The target is the sugar 3,4-ketoisomerase QdtA cupin domain-containing protein: MKILQGGFFEDHRGIVSFNNLLDLNLVKRMYVIENIDKEICRAWQGHQIEKRWFVAVNGLFEIKVVKIDDFKTPSDKLESESFVLKGKSMDSLYIEEGHATSIQALEPNSKLVVFSDYNLGEIKDDYKFDSQKWKH

Our starting nanobody, numbered sequentially along its chain, is: EVQLVESGGGLVQAGGSLRLFCAASGFTIRKHLIAWLRQAPGKRREWVALINAGGQPVYADSVKDRFTISRDNAKNTVSLQMNSLKPEDTAIYFCARFGGNTKALWGQGTQVTVSS

Nobody has measured binding here; every structure and every outcome is a computed prediction.

We begin with two edits to the binder, Y to R at position 59 and G to E at position 99. With this pair, predicted binding suffers badly. In the starting design, our reference for now, the backbone of Y59 in CDR2 hydrogen-bonds to target K86, while G99 in CDR3 grazes target E62, K64 and Q104. The variant cannot be placed reliably on the target. A glutamate near target E62 might be repelled, but either edit could be responsible.

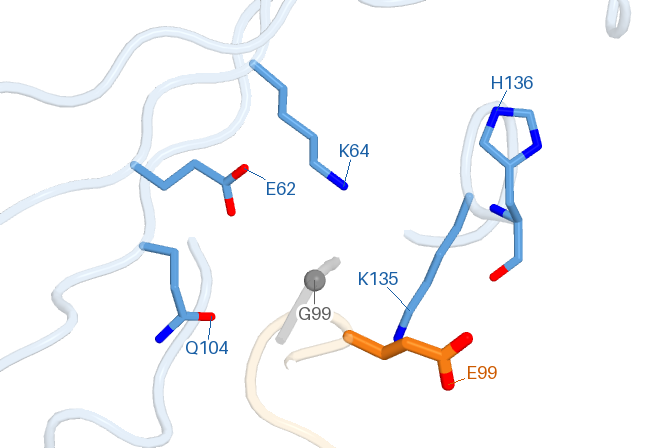
Here is G to E at position 99, old residue in gray and new in orange, with target E62, K64 and Q104 in blue. Here and below, any dashes link polar atoms that lie close in one sampled model; a bond that most other predictions lack is treated as absent in the text.

Next comes Y to A at position 59, alone. In this variant, predicted recognition is poorer than in the reference. Its position on the target is uncertain. Alanine could make the same backbone bond to target K86, so that contact doesn't explain the loss; perhaps the ring supports the binder's own structure.

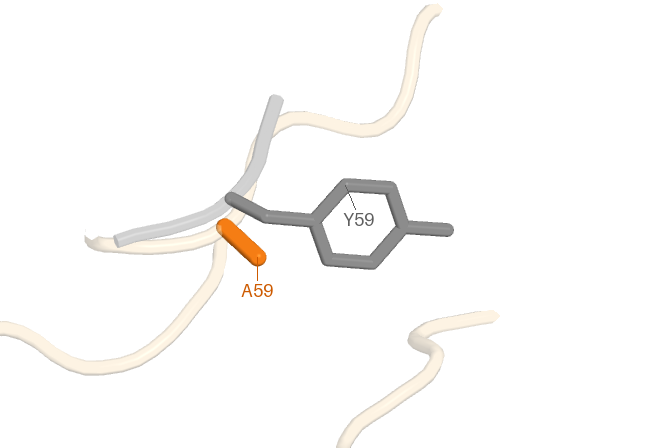
This is Y to A at position 59, with no target residue near enough to draw.

Over in CDR1, we try K to F at position 31 and H to Y at position 32. For modelled binding, the pair is highly beneficial, and it becomes the reference. Both old residues only brush target H136. Y32 still does, but F31 now rests against it. An aromatic ring is a plausible partner for histidine, though we can't divide the credit between the edits.

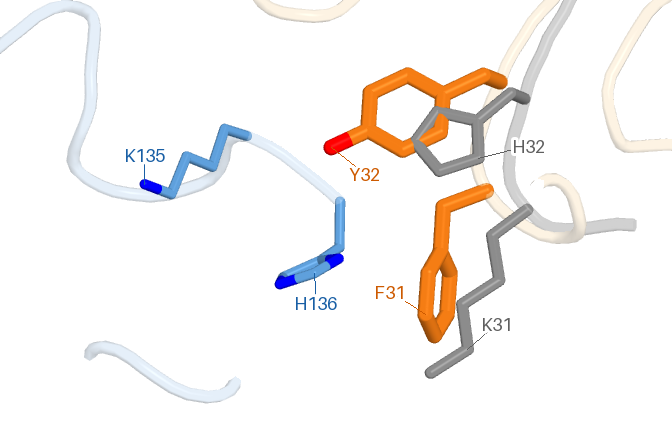
We see K to F at position 31 and H to Y at position 32 beside target K135 and H136.

This round combines Y to W at position 32 with G to L at position 100, in CDR3. Here, computed binding suffers severely. In the reference, Y32 skims target H136, and G100 skims target K64, Q132 and K135. With both enlarged, no dependable arrangement emerges, possibly for lack of room.

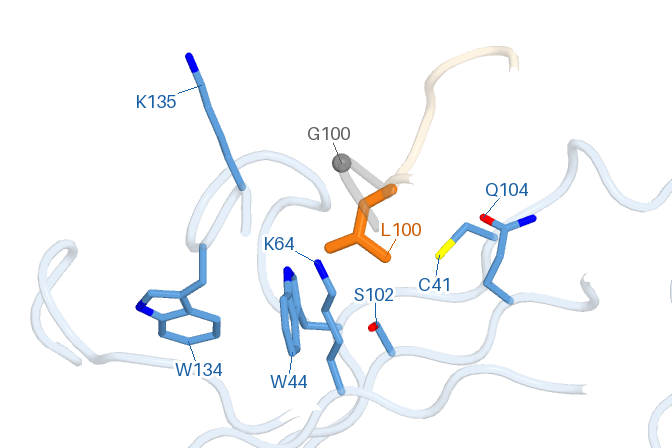
G to L at position 100 appears among target W44, K64, Q104 and K135.

Now take G to P at position 100 by itself. In the proline variant, expected recognition is far poorer than in the reference. Glycine's light contacts give way to an uncertain placement. Proline adds bulk and restricts the backbone, so this loop may need glycine's small size or flexibility, which would fit the leucine variant too.

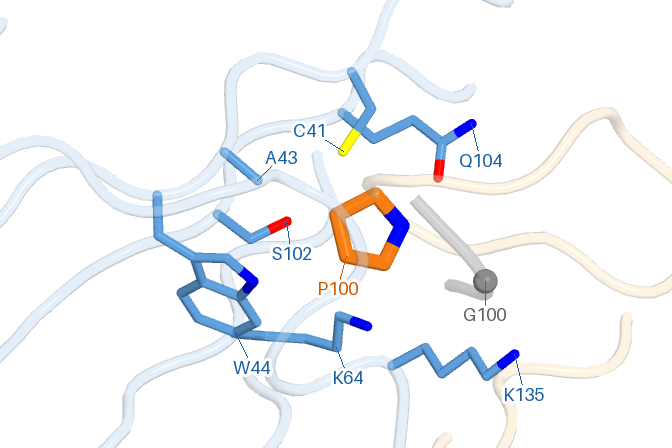
G to P at position 100 is overlaid on the reference pose, near target W44, K64 and Q104.

Staying in CDR3, we have F to E at position 98. For predicted binding, this edit is very harmful. F98 lies against target L106, whereas the variant has no convincing way to sit on the target. A charged carboxylate is probably a poor substitute for a ring beside that hydrophobic side chain.

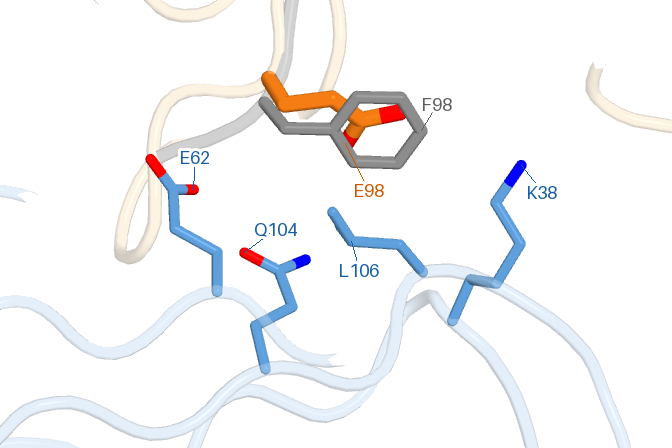
Here is F to E at position 98, with target E62, Q104 and L106.

Further along the loop is A to P at position 104. With this edit, modelled binding improves, and we carry it forward. Alanine has no lasting contact with the target, while proline leans on target E39. The ring may help by supplying a little surface, by stiffening the loop, or both.

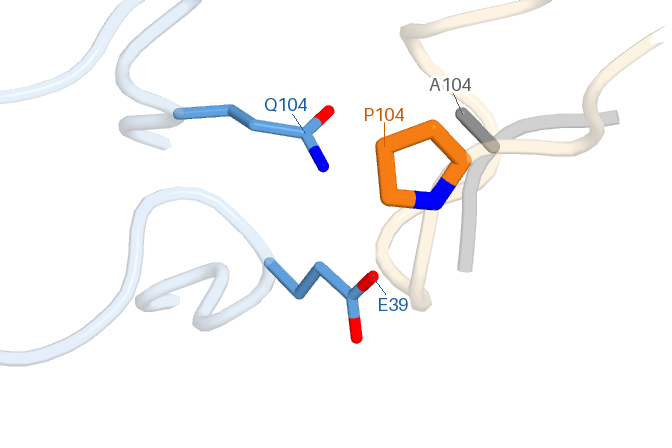
A to P at position 104 is shown with target E39 and Q104.

The next round pairs F to N at position 98 with P to L at position 104. In this variant, computed recognition is much poorer than in the reference. The rings that meet target L106 and E39 are both gone, and the complex is too uncertain to read new contacts from. This fits a need for a hydrophobic residue at binder position 98, although losing the proline may also matter.

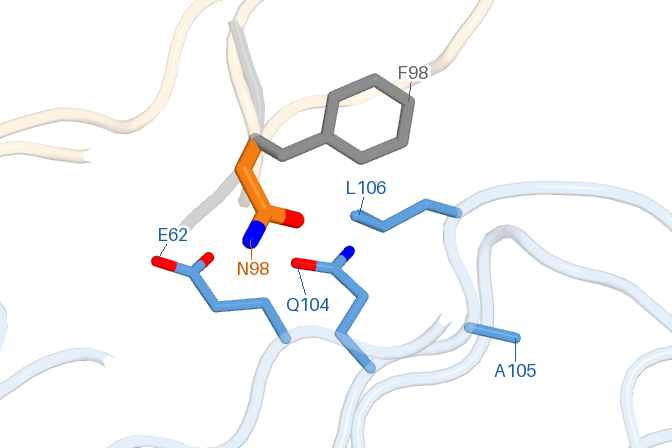
F to N at position 98 is laid onto the reference pose, beside target Q104 and L106.

Now consider F to S at position 31 with L to I at position 50, in CDR2. For predicted binding, the combination is harmful. Yet the partners stay the same: S31 still meets target H136, and I50, like leucine, sits against target L60 and V84. Elsewhere, binder N101 loses a hydrogen bond to the backbone of target W134. Serine's smaller surface or isoleucine's different shape might shift the fit.

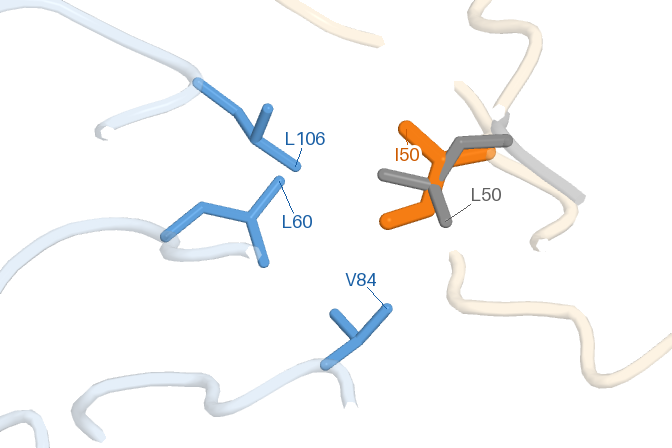
This is L to I at position 50, with target L60, V84 and L106.

We move to L to F at position 33, in CDR1, and Q to L at position 56, in CDR2. With these two, expected binding suffers heavily. In the reference, L33 nestles against target E62 and L106, and Q56 just reaches target V84. The variant finds no trustworthy placement. Phenylalanine may crowd its neighbors, but the loss of glutamine's polar group could also contribute.

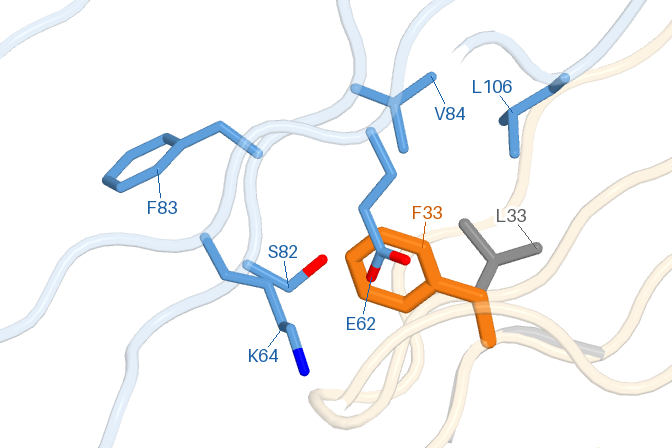
L to F at position 33 is superimposed on the reference pose, near target E62, V84 and L106.

Also in CDR2 is N to R at position 52. In the arginine variant, modelled recognition falls far below the reference. N52 sits against target S82 and hydrogen-bonds to both its backbone and its side chain; with arginine, the binder cannot be positioned with confidence. The short amide seems to suit a spacing that a long, charged side chain cannot match.

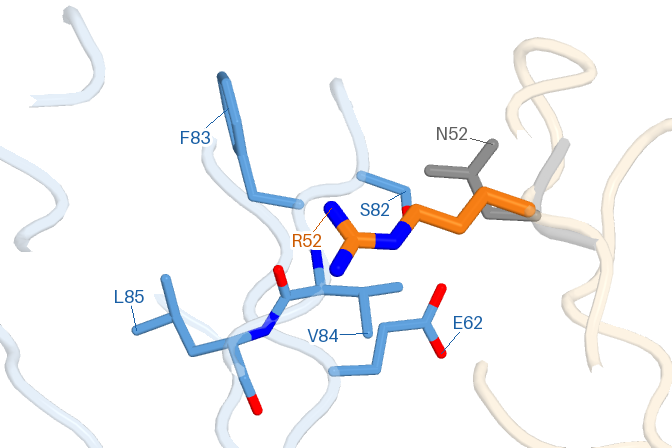
N to R at position 52 is overlaid on the reference pose, with target S82, F83 and V84.

This round brings L to V at position 50 and A to S at position 53, both in CDR2. For computed binding, the pair is beneficial, and both join the reference. Valine keeps leucine's contacts with target L60 and V84, while serine grazes target S82, where alanine has no consistent contact. A more compact hydrophobic fit or the added hydroxyl could help; neither is tested alone.

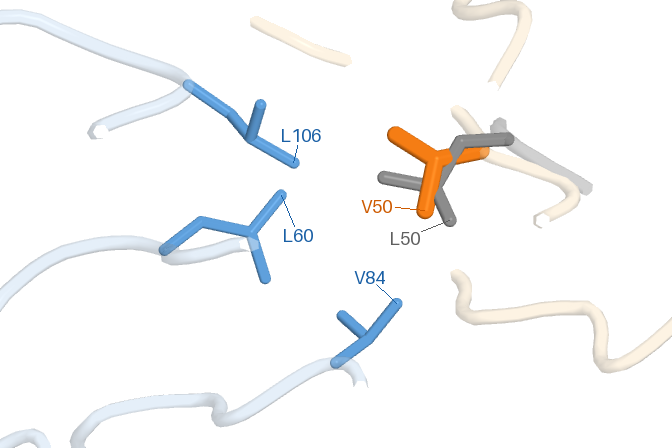
We see L to V at position 50 facing target L60, V84 and L106.

Then we try V to P at position 50 with G to N at position 99. With these edits, predicted binding suffers greatly. P50 keeps target L60 but loses V84. The backbone of G99, by now hydrogen-bonded to target K64 and Q104, gives up both bonds, and N99 merely brushes Q104. Binder N52 and G100 lose hydrogen bonds to target S82 and Q132, and binder N101 leaves target C41, suggesting that both loops are unsettled.

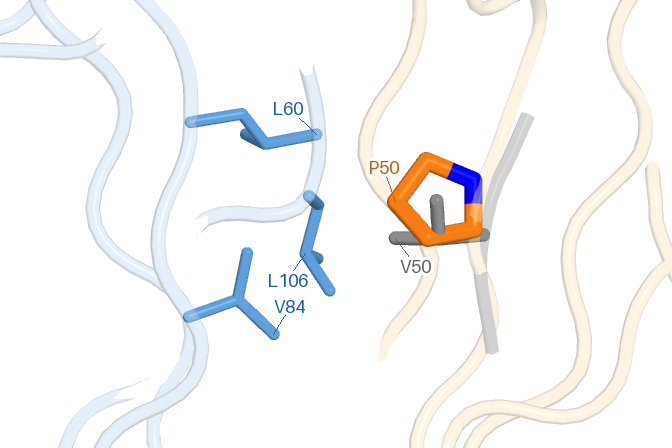
V to P at position 50 appears with target L60, V84 and L106.

Next is P to I at position 57, in CDR2. In this variant, expected recognition is improved over the reference, so we keep the edit. Neither residue holds a contact with the target. However, binder Q56 now lies against target V84, and the backbone of binder G99 gains a hydrogen bond to target E62, while binder V50 parts from target L60. The effect looks indirect, perhaps because removing proline lets the backbone adjust.

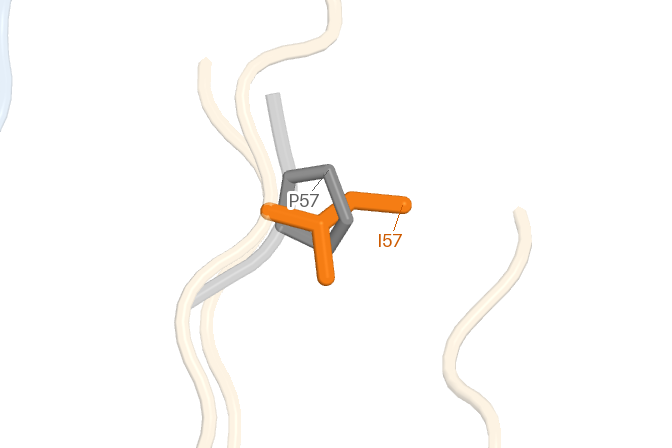
Here is P to I at position 57, with no target residue within drawing range.

One residue along, we have V to E at position 58. For modelled binding, this is essentially inconsequential, and the reference keeps valine. V58 contacts target V84 and K86, while glutamate retains only V84. You might expect a salt bridge with that lysine, but none appears.

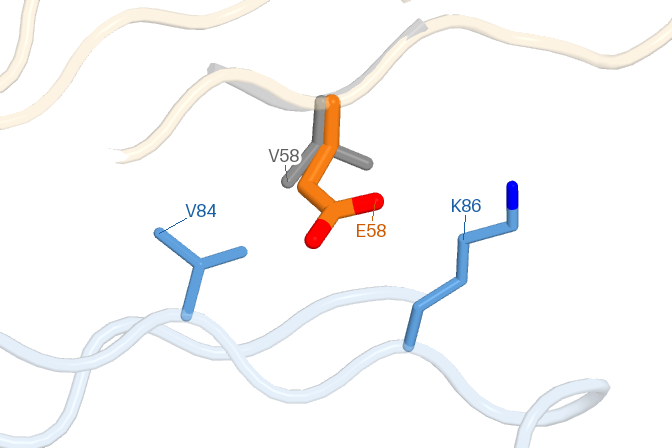
V to E at position 58 is shown beside target V84 and K86.

Back in CDR1, take Y to Q at position 32 with L to G at position 33. Here, computed binding suffers sharply. Y32 skims target K135 and H136, and L33 rests on target E62 and L106; neither replacement keeps a steady contact. Binder F31 and V50 also come away from target H136 and V84, and binder F98 trades target Q104 for E62. Removing this much side chain may leave a gap that rearranges the interface.

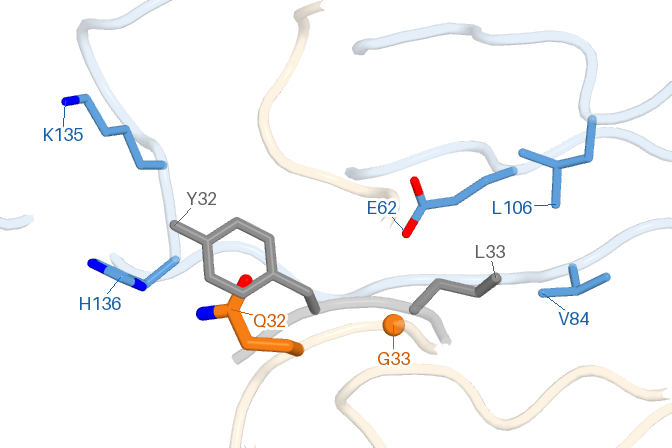
We see Y to Q at position 32 and L to G at position 33, with target E62, L106, K135 and H136.

Now we pair F to L at position 31 with P to K at position 104. In this variant, predicted recognition is poorer than in the reference. L31 still meets target H136. K104 keeps proline's contact with target E39, adds a salt bridge and a hydrogen bond to it, and bonds to the backbone of target K38. But binder F98 loses target Q104, and binder G99 loses its backbone bonds to target E62 and K64. Those losses may outweigh the attractive new charge pair, though either edit could cause them.

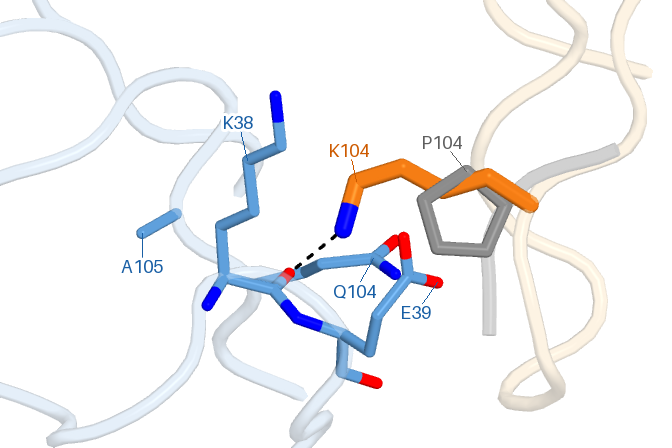
This is P to K at position 104, with target K38, E39 and Q104.

The best design overall, predicted to bind far better than the start, carries F31, Y32, V50, S53, I57 and P104: EVQLVESGGGLVQAGGSLRLFCAASGFTIRFYLIAWLRQAPGKRREWVAVINSGGQIVYADSVKDRFTISRDNAKNTVSLQMNSLKPEDTAIYFCARFGGNTKPLWGQGTQVTVSS

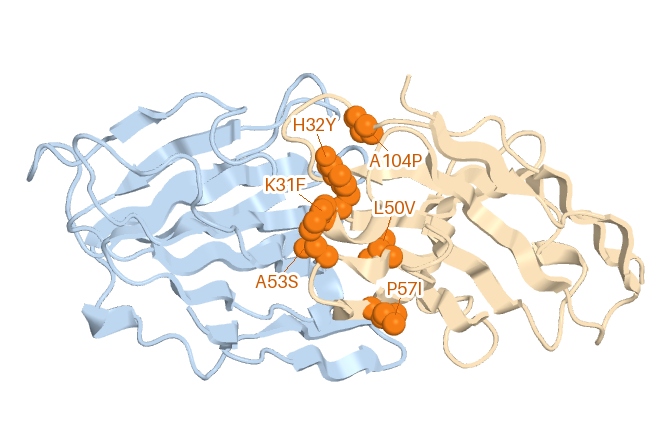
The whole complex shows the target in pale blue and the binder in pale orange, with side chains changed from the start as orange spheres.

So what does this target want? In CDR2, the predictions favor a short amide at position 52 to hydrogen-bond with target S82, and a compact hydrophobic residue at 50 against target V84, which binder Q56 and V58 also touch. They prefer isoleucine to proline at 57 and keep tyrosine at 59. From the framework, W47 meets target L60, and D61 forms salt bridges with target K86 and K88, though no round tests either.

In CDR1, they favor aromatic residues at 31 and 32, near target H136, and leucine at 33. In CDR3, they favor a hydrophobic ring at 98 against target L106 and proline at 104 against target E39. Between these, glycines at 99 and 100 offer backbone hydrogen bonds, and binder N101 extends the polar network.

The predictions argue against glutamate at binder position 98, arginine at 52, alanine at 59 and proline at 100. Less directly, paired edits warn against resizing L33 or replacing G99, and against accepting a new salt bridge at the cost of the backbone hydrogen bonds that CDR3 already makes.